Fitting a helical minibinder to a FimD/PapC C-terminal domain

The edges and faces of beta strands pose a mixed chemical problem: nonpolar side chains lie beside backbone groups that give up water only at a cost. A binder has to cover the former without leaving the latter buried and unpaired. Here the target was a FimD/PapC C-terminal domain-containing protein from Enterobacter asburiae, possibly just one domain of it, and the binder was a helical protein of 64 residues.

Target sequence: MLVTLKRPNCLPVPFGAIATSSDPVMSGIVDETGTVYLAGIGETAQISVKWGNGTGQQCRASITQQSANQTESPNGIRSVSELCQQD

Starting binder: SSKEDEEKMKKLLEEFKELVKENGDPKEPYKKFLKLGMEKLPEDVYYKFQKEMSKFIIEYLKNQ

This is the structural model for those sequences.
Amino acid sequence: MLVTLKRPNCLPVPFGAIATSSDPVMSGIVDETGTVYLAGIGETAQISVKWGNGTGQQCRASITQQSANQTESPNGIRSVSELCQQD
Amino acid sequence: SSKEDEEKMKKLLEEFKELVKENGDPKEPYKKFLKLGMEKLPEDVYYKFQKEMSKFIIEYLKNQ
Repeated sequence: MLVTLKRPNCLPVPFGAIATSSDPVMSGIVDETGTVYLAGIGETAQISVKWGNGTGQQCRASITQQSANQTESPNGIRSVSELCQQD
Repeated sequence: SSKEDEEKMKKLLEEFKELVKENGDPKEPYKKFLKLGMEKLPEDVYYKFQKEMSKFIIEYLKNQ
């Protein structure tokens, strides 16, 4: 699944941020467009995103069945856009 | 040192790319090479390896 991550106030998730999920356990690196590949994650998932150790250097995103930006390409590849929020 | 580790990373990356092309799908190759890279590469080189794999996968999937 490709996940495009966006922060509040039109701020991007920094290039090189580490995204992790826990069910299944998976990780990926966010690219220069805010997109990350996470193999094998399902229709619902919790994603933790970190690019430093400070309070303002992490965020969380949830993939839900109600995700308005969820799309599937002709190749069967799922793509979603999710808000990544601090807290 | 970093030179030898860089060459090891480049070898792993080429093997990863070949496996993705052979399978026609990045899912199982990505899982395999995340584990191999973690076991074989020092932390800073492993991070670079992950970035290169992510770049390849995203380009591969967009060009399907």

All structures and outcomes described here came from computation, and none was checked by experiment.

At the start, the binder's second helix met target Met26, Ser27, Tyr37 and Ala39. Its third helix ran from target Phe15, Gly16, Ile18 and Ile29, past Asp31 and Thr35, to Leu2, Tyr37 and Ile77. Each round made one swap in the reference, meaning the best design so far.

In round 1, Tyr30→His was predicted to make the binder bind less well. In the second helix, the tyrosine had rested against target Met26 and Tyr37 and hydrogen-bonded to the backbone of Ser27. The variant could not be placed reliably, perhaps because histidine is too short to do both jobs.

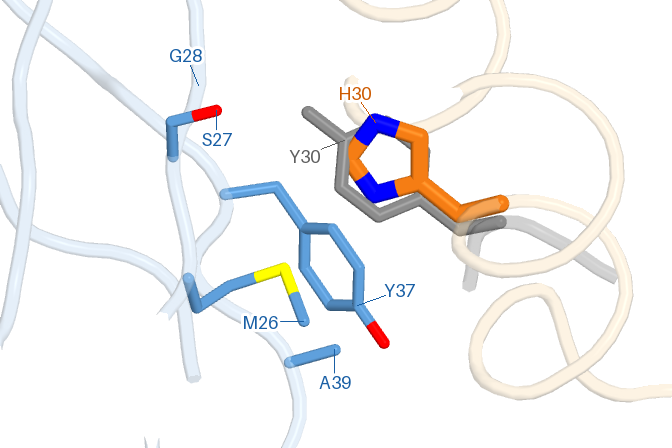
Tyr30→His near target Met26, Ser27 and Tyr37, with the old side chain gray, the new one orange and target residues blue. Only one of the repeated predictions is pictured each time, with dashes for its possible hydrogen bonds; the text goes by what most predictions agree on, which may be fewer bonds.

With Lys31→Arg in place, the binder fell far below the reference in round 2's prediction. The lysine, also in the second helix, had lain against target Met26 and Ala39, and the variant's position was uncertain. The charge was unchanged, so arginine's broad guanidinium group may have suited those nonpolar neighbors poorly.

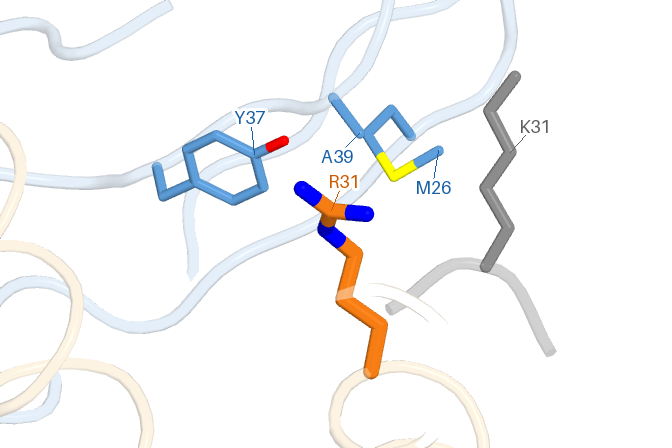
Lys31→Arg, overlaid on the earlier pose, near target Met26, Tyr37 and Ala39.

What Leu61→Pro produced in round 3 was much weaker modelled binding. Late in the third helix, the leucine had nestled among target Leu2, Tyr37 and Ile77. No dependable arrangement emerged with proline, which probably gave up that hydrophobic fit and also lacks the backbone NH that a helix uses.

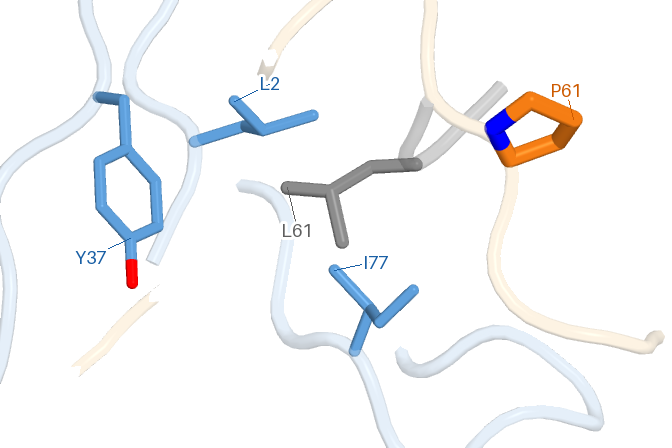
Leu61→Pro, overlaid on the earlier pose, near target Leu2, Tyr37 and Ile77.

Round 4 concerned Tyr47→Ile, and predicted binding worsened. This third-helix tyrosine had hydrogen-bonded to the backbone of target Gly16 while touching Gly16, Ile18 and Ile29. The shorter isoleucine made no consistent contact, and binder Lys51 also lost touch with target Phe15, suggesting that the tyrosine helped seat this end of the helix.

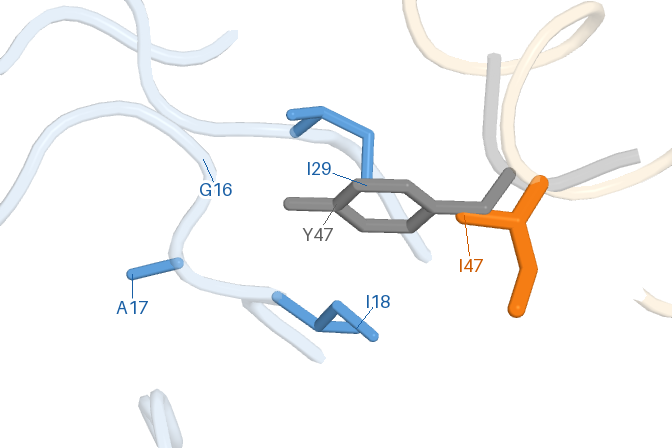
Tyr47→Ile near target Gly16, Ile18 and Ile29.

The computed effect of Tyr47→Phe in round 5 was strongly unfavorable. Phenylalanine kept the ring but lacked the hydroxyl, the likely link to target Gly16, and the complex became uncertain. A ring alone seemed insufficient, although the contacts did not explain why it fared worse than isoleucine.

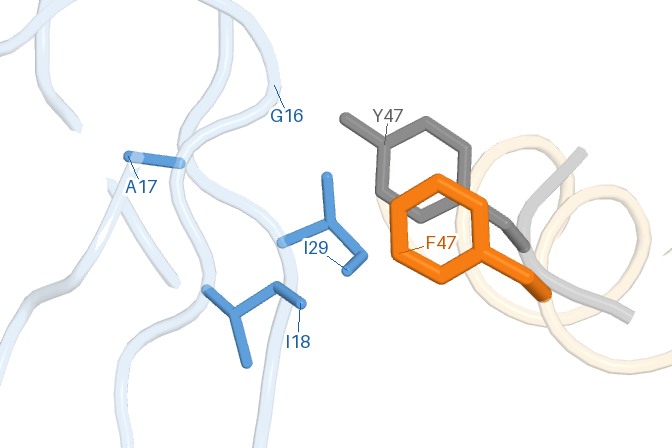
Tyr47→Phe near target Gly16, Ile18 and Ile29.

When Gln64→His was made in round 6, the binder was expected to bind less well. The glutamine, at the binder's tail, had hydrogen-bonded through its backbone to target Asn75, which histidine only grazed. Since the backbone atoms were unchanged, the side chain may have influenced how the tail lay.

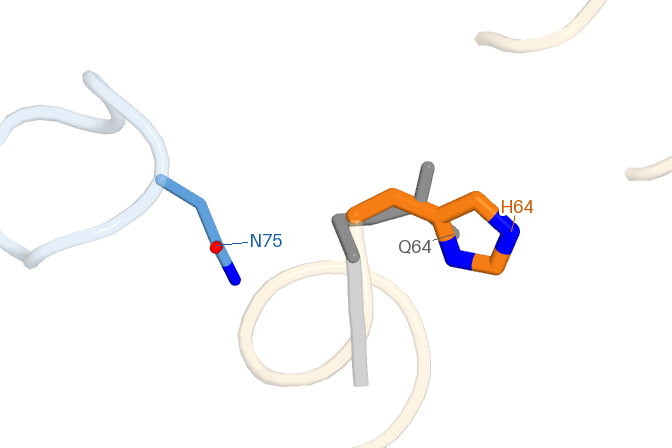
Gln64→His near target Asn75.

Carrying Ser54→Phe, the round 7 binder was predicted to underperform the reference badly. The small serine, midway along the third helix, had just brushed target Ile29, and the variant found no convincing placement. A phenyl ring probably needed more room than there was between helix and strand.

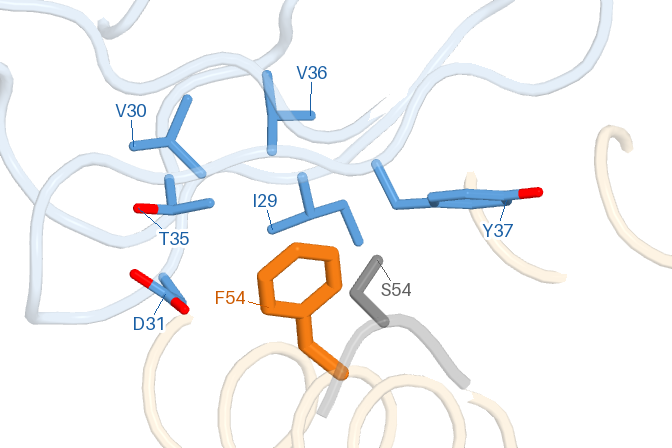
Ser54→Phe near target Ile29, Val30, Asp31, Thr35, Val36 and Tyr37.

In round 8, Gln64→Gly gave weaker predicted binding. The binder's position became uncertain, leaving the bond to target Asn75 in doubt. Glycine's flexibility may have loosened the tail, again suggesting that glutamine helped position it.

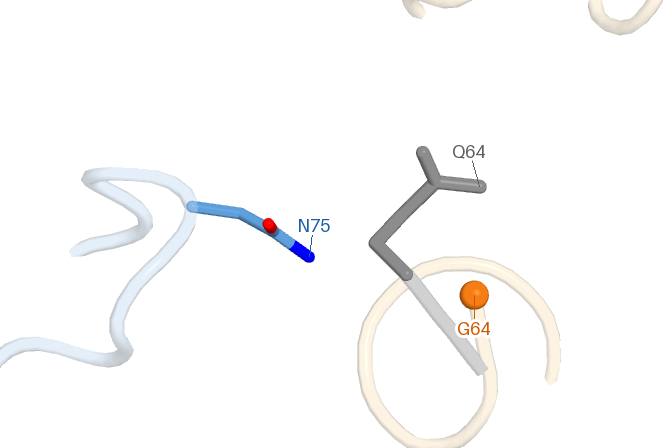
Gln64→Gly near target Asn75.

The swap in round 9 was Lys51→Glu, and modelled binding declined. The lysine had extended from the third helix over target Phe15 and Ile29, whereas the variant could not be located with confidence. Glutamate offers less hydrocarbon and brings a negative charge, and either could have been unwelcome on that nonpolar patch.

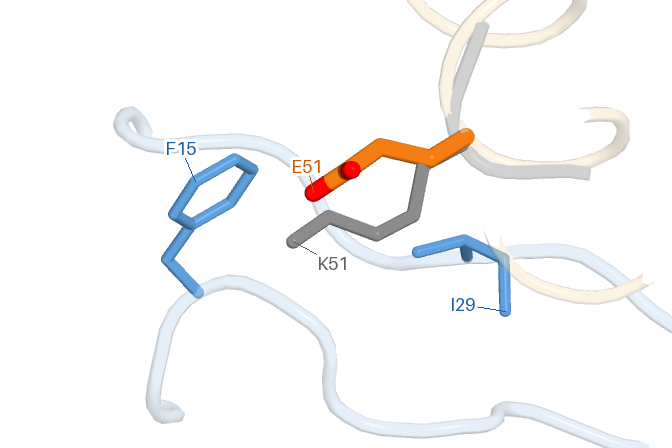
Lys51→Glu near target Phe15 and Ile29.

For Tyr47→Val in round 10, the predicted effect was unfavorable, with no reliable bound arrangement. Valine had neither tyrosine's reach toward target Ile18 and Ile29 nor a hydroxyl for Gly16. Every replacement tried here lacked that hydroxyl, which pointed to the hydrogen bond as important.

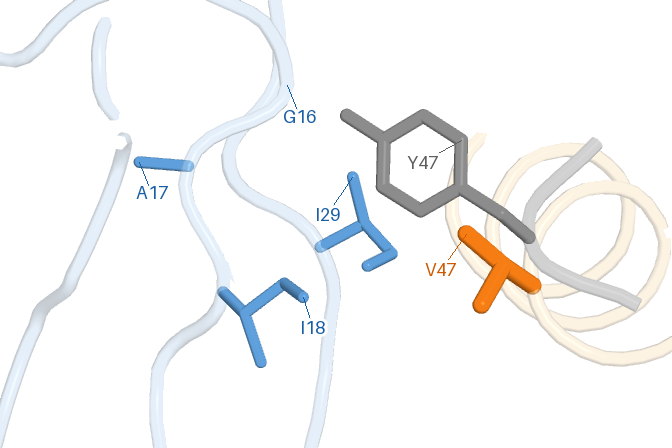
Tyr47→Val near target Gly16, Ile18 and Ile29.

Once Leu61→Gln was made in round 11, the binder was predicted to bind far less well, and its placement was unresolved. Glutamine suits a helix, but it would put a polar amide among target Leu2, Tyr37 and Ile77. Taken with the proline result, this suggested a need for leucine's nonpolar bulk.

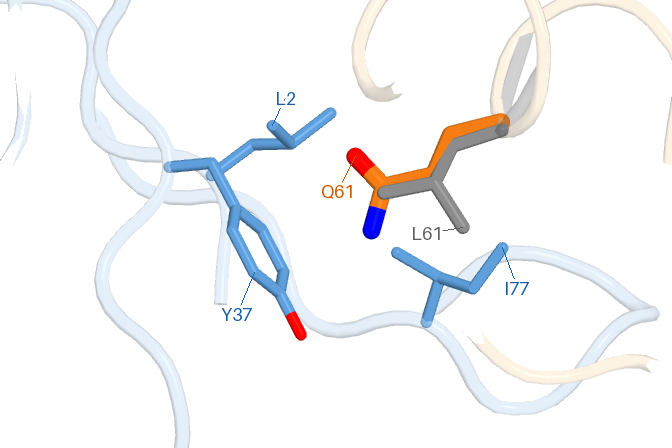
Leu61→Gln, overlaid on the earlier pose, near target Leu2, Tyr37 and Ile77.

With Ile57→Trp in round 12, the binder trailed the reference by a wide computed margin. The third-helix isoleucine had leaned on target Tyr37, as had binder Pro26, Tyr30 and Leu61. The variant yielded no trustworthy complex, plausibly because an indole was too large for such a crowded spot.

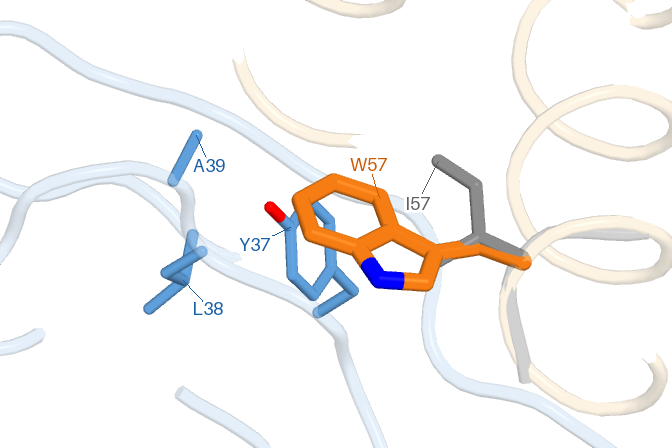
Ile57→Trp, overlaid on the earlier pose, near target Tyr37, Leu38 and Ala39.

From Tyr30→Ile, round 13 obtained much weaker predicted binding and an uncertain placement. Isoleucine's side chain could not hydrogen-bond to target Ser27, and its branched shape was probably a poor substitute for a flat ring against Met26 and Tyr37.

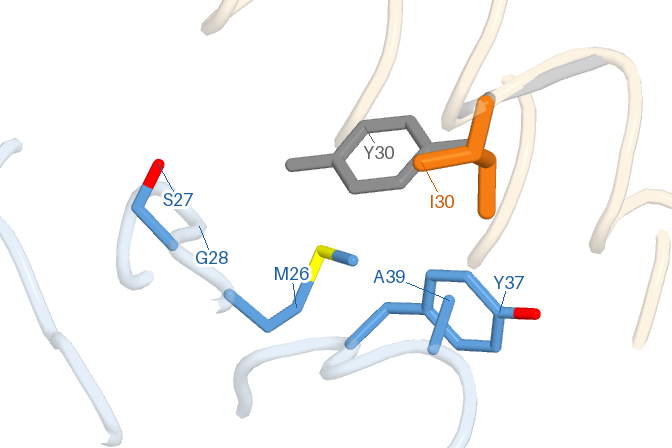
Tyr30→Ile, overlaid on the earlier pose, near target Met26, Ser27 and Tyr37.

Round 14 examined Gln50→Met, and predicted binding improved. Both side chains lay against target Ile29 from the third helix, so the gain did not come from a new partner. More likely, a flexible thioether suited the nonpolar isoleucine better than an amide that prefers water. This variant became the reference.

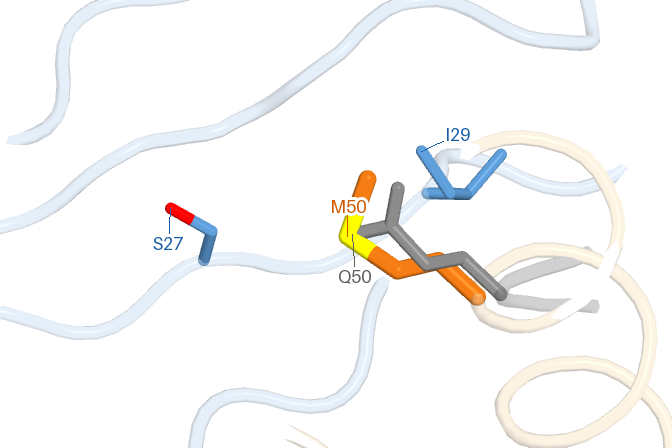
Gln50→Met near target Ser27 and Ile29.

The modelled effect of Tyr30→Pro in round 15 was severely unfavorable, and the binder had no well-defined position. Proline offered neither the aromatic surface for target Met26 and Tyr37 nor the bond to Ser27, and it may also have distorted the second helix.

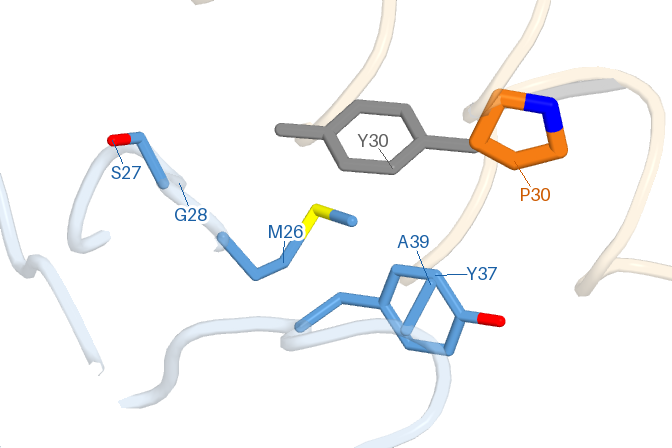
Tyr30→Pro, overlaid on the earlier pose, near target Met26, Ser27 and Tyr37.

If Tyr30→Leu was made, as in round 16, binding was expected to be far poorer. Leucine is both hydrophobic and comfortable in a helix, yet the complex was again uncertain. Tyrosine's combination of ring and hydroxyl, facing target Met26, Tyr37 and Ser27, seemed to matter. Histidine, itself aromatic and polar, had cost the least.

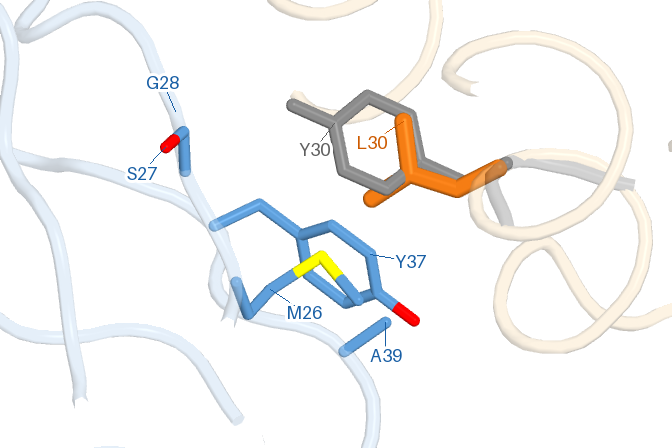
Tyr30→Leu, overlaid on the earlier pose, near target Met26, Ser27 and Tyr37.

With Leu34→Phe in place in round 17, the binder was predicted to outperform the reference. From the second helix, leucine had only skimmed target Met26 and Ser27, whereas phenylalanine settled against both. Binder Tyr30 also gained contact with target Ala39, and binder Met50 with target Ser27. The larger ring seemed to fill a gap and help its neighbors seat. The swap was kept alongside Met50.

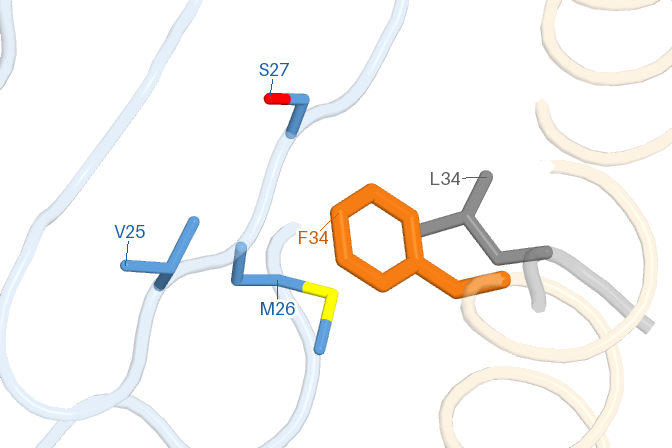
Leu34→Phe near target Val25, Met26 and Ser27.

What Lys55→Met produced in round 18 was tighter predicted binding. The third-helix lysine had made no lasting contact, but methionine reached target Phe15, Ile29 and Asp31, and binder Ile58 newly touched target Val36. An uncharged, flexible chain could presumably lie on this largely nonpolar surface without the cost of stripping water from an amine. This swap was kept too.

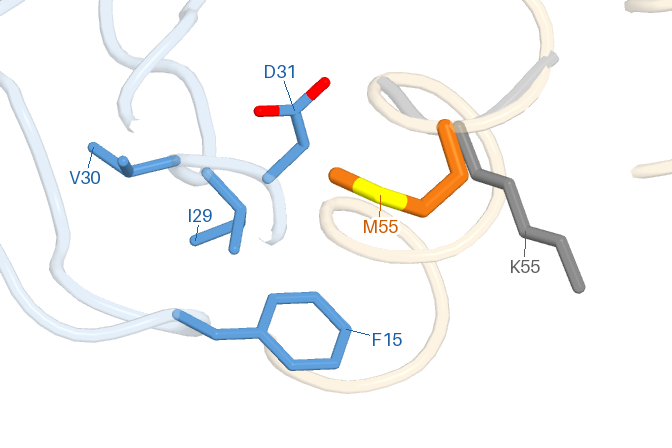
Lys55→Met near target Phe15, Ile29 and Asp31.

The best design overall was therefore Leu34→Phe/Gln50→Met/Lys55→Met, which was predicted to bind far better than the start and had a confidently modelled interface.

Final binder: SSKEDEEKMKKLLEEFKELVKENGDPKEPYKKFFKLGMEKLPEDVYYKFMKEMSMFIIEYLKNQ

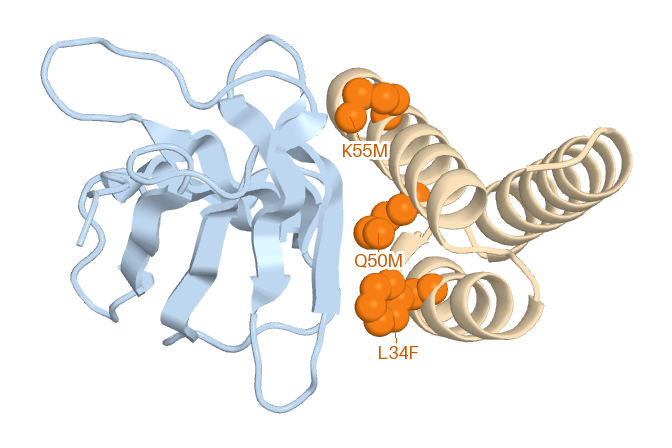
The whole final complex, with the target pale blue, the binder pale orange and the side chains that differ from the start as orange spheres.

In the final model, binder Ser54 hydrogen-bonded to the backbone of target Ile29, and binder Lys62 formed a salt bridge with target Asp31. Binder Gln64 still touched target Asn75, though without its hydrogen bond, and binder Lys31 was no longer among the steady contacts. These shifts could not be assigned to any one swap.

For this target, the predictions favored tyrosines at binder positions 30 and 47, each pairing a ring for nonpolar contact with a hydrogen bond to the target backbone. They favored leucine at 61 against target Leu2, Tyr37 and Ile77, a compact hydrophobic residue at 57, and a small residue at 54. Lysine was preferred to the alternatives tried at 31 and 51, and glutamine at 64. The predicted gains came from nonpolar side chains where contact had been loose, absent or made by a polar residue: phenylalanine at binder position 34 over target Met26 and Ser27, and methionines at 50 and 55 around target Ile29. The models argued against removing either tyrosine's hydroxyl, forcing large rings into 54 or 57, placing proline in the contacting helices, and presenting an amide at 61 or an acid at 51 to the target's hydrophobic patches.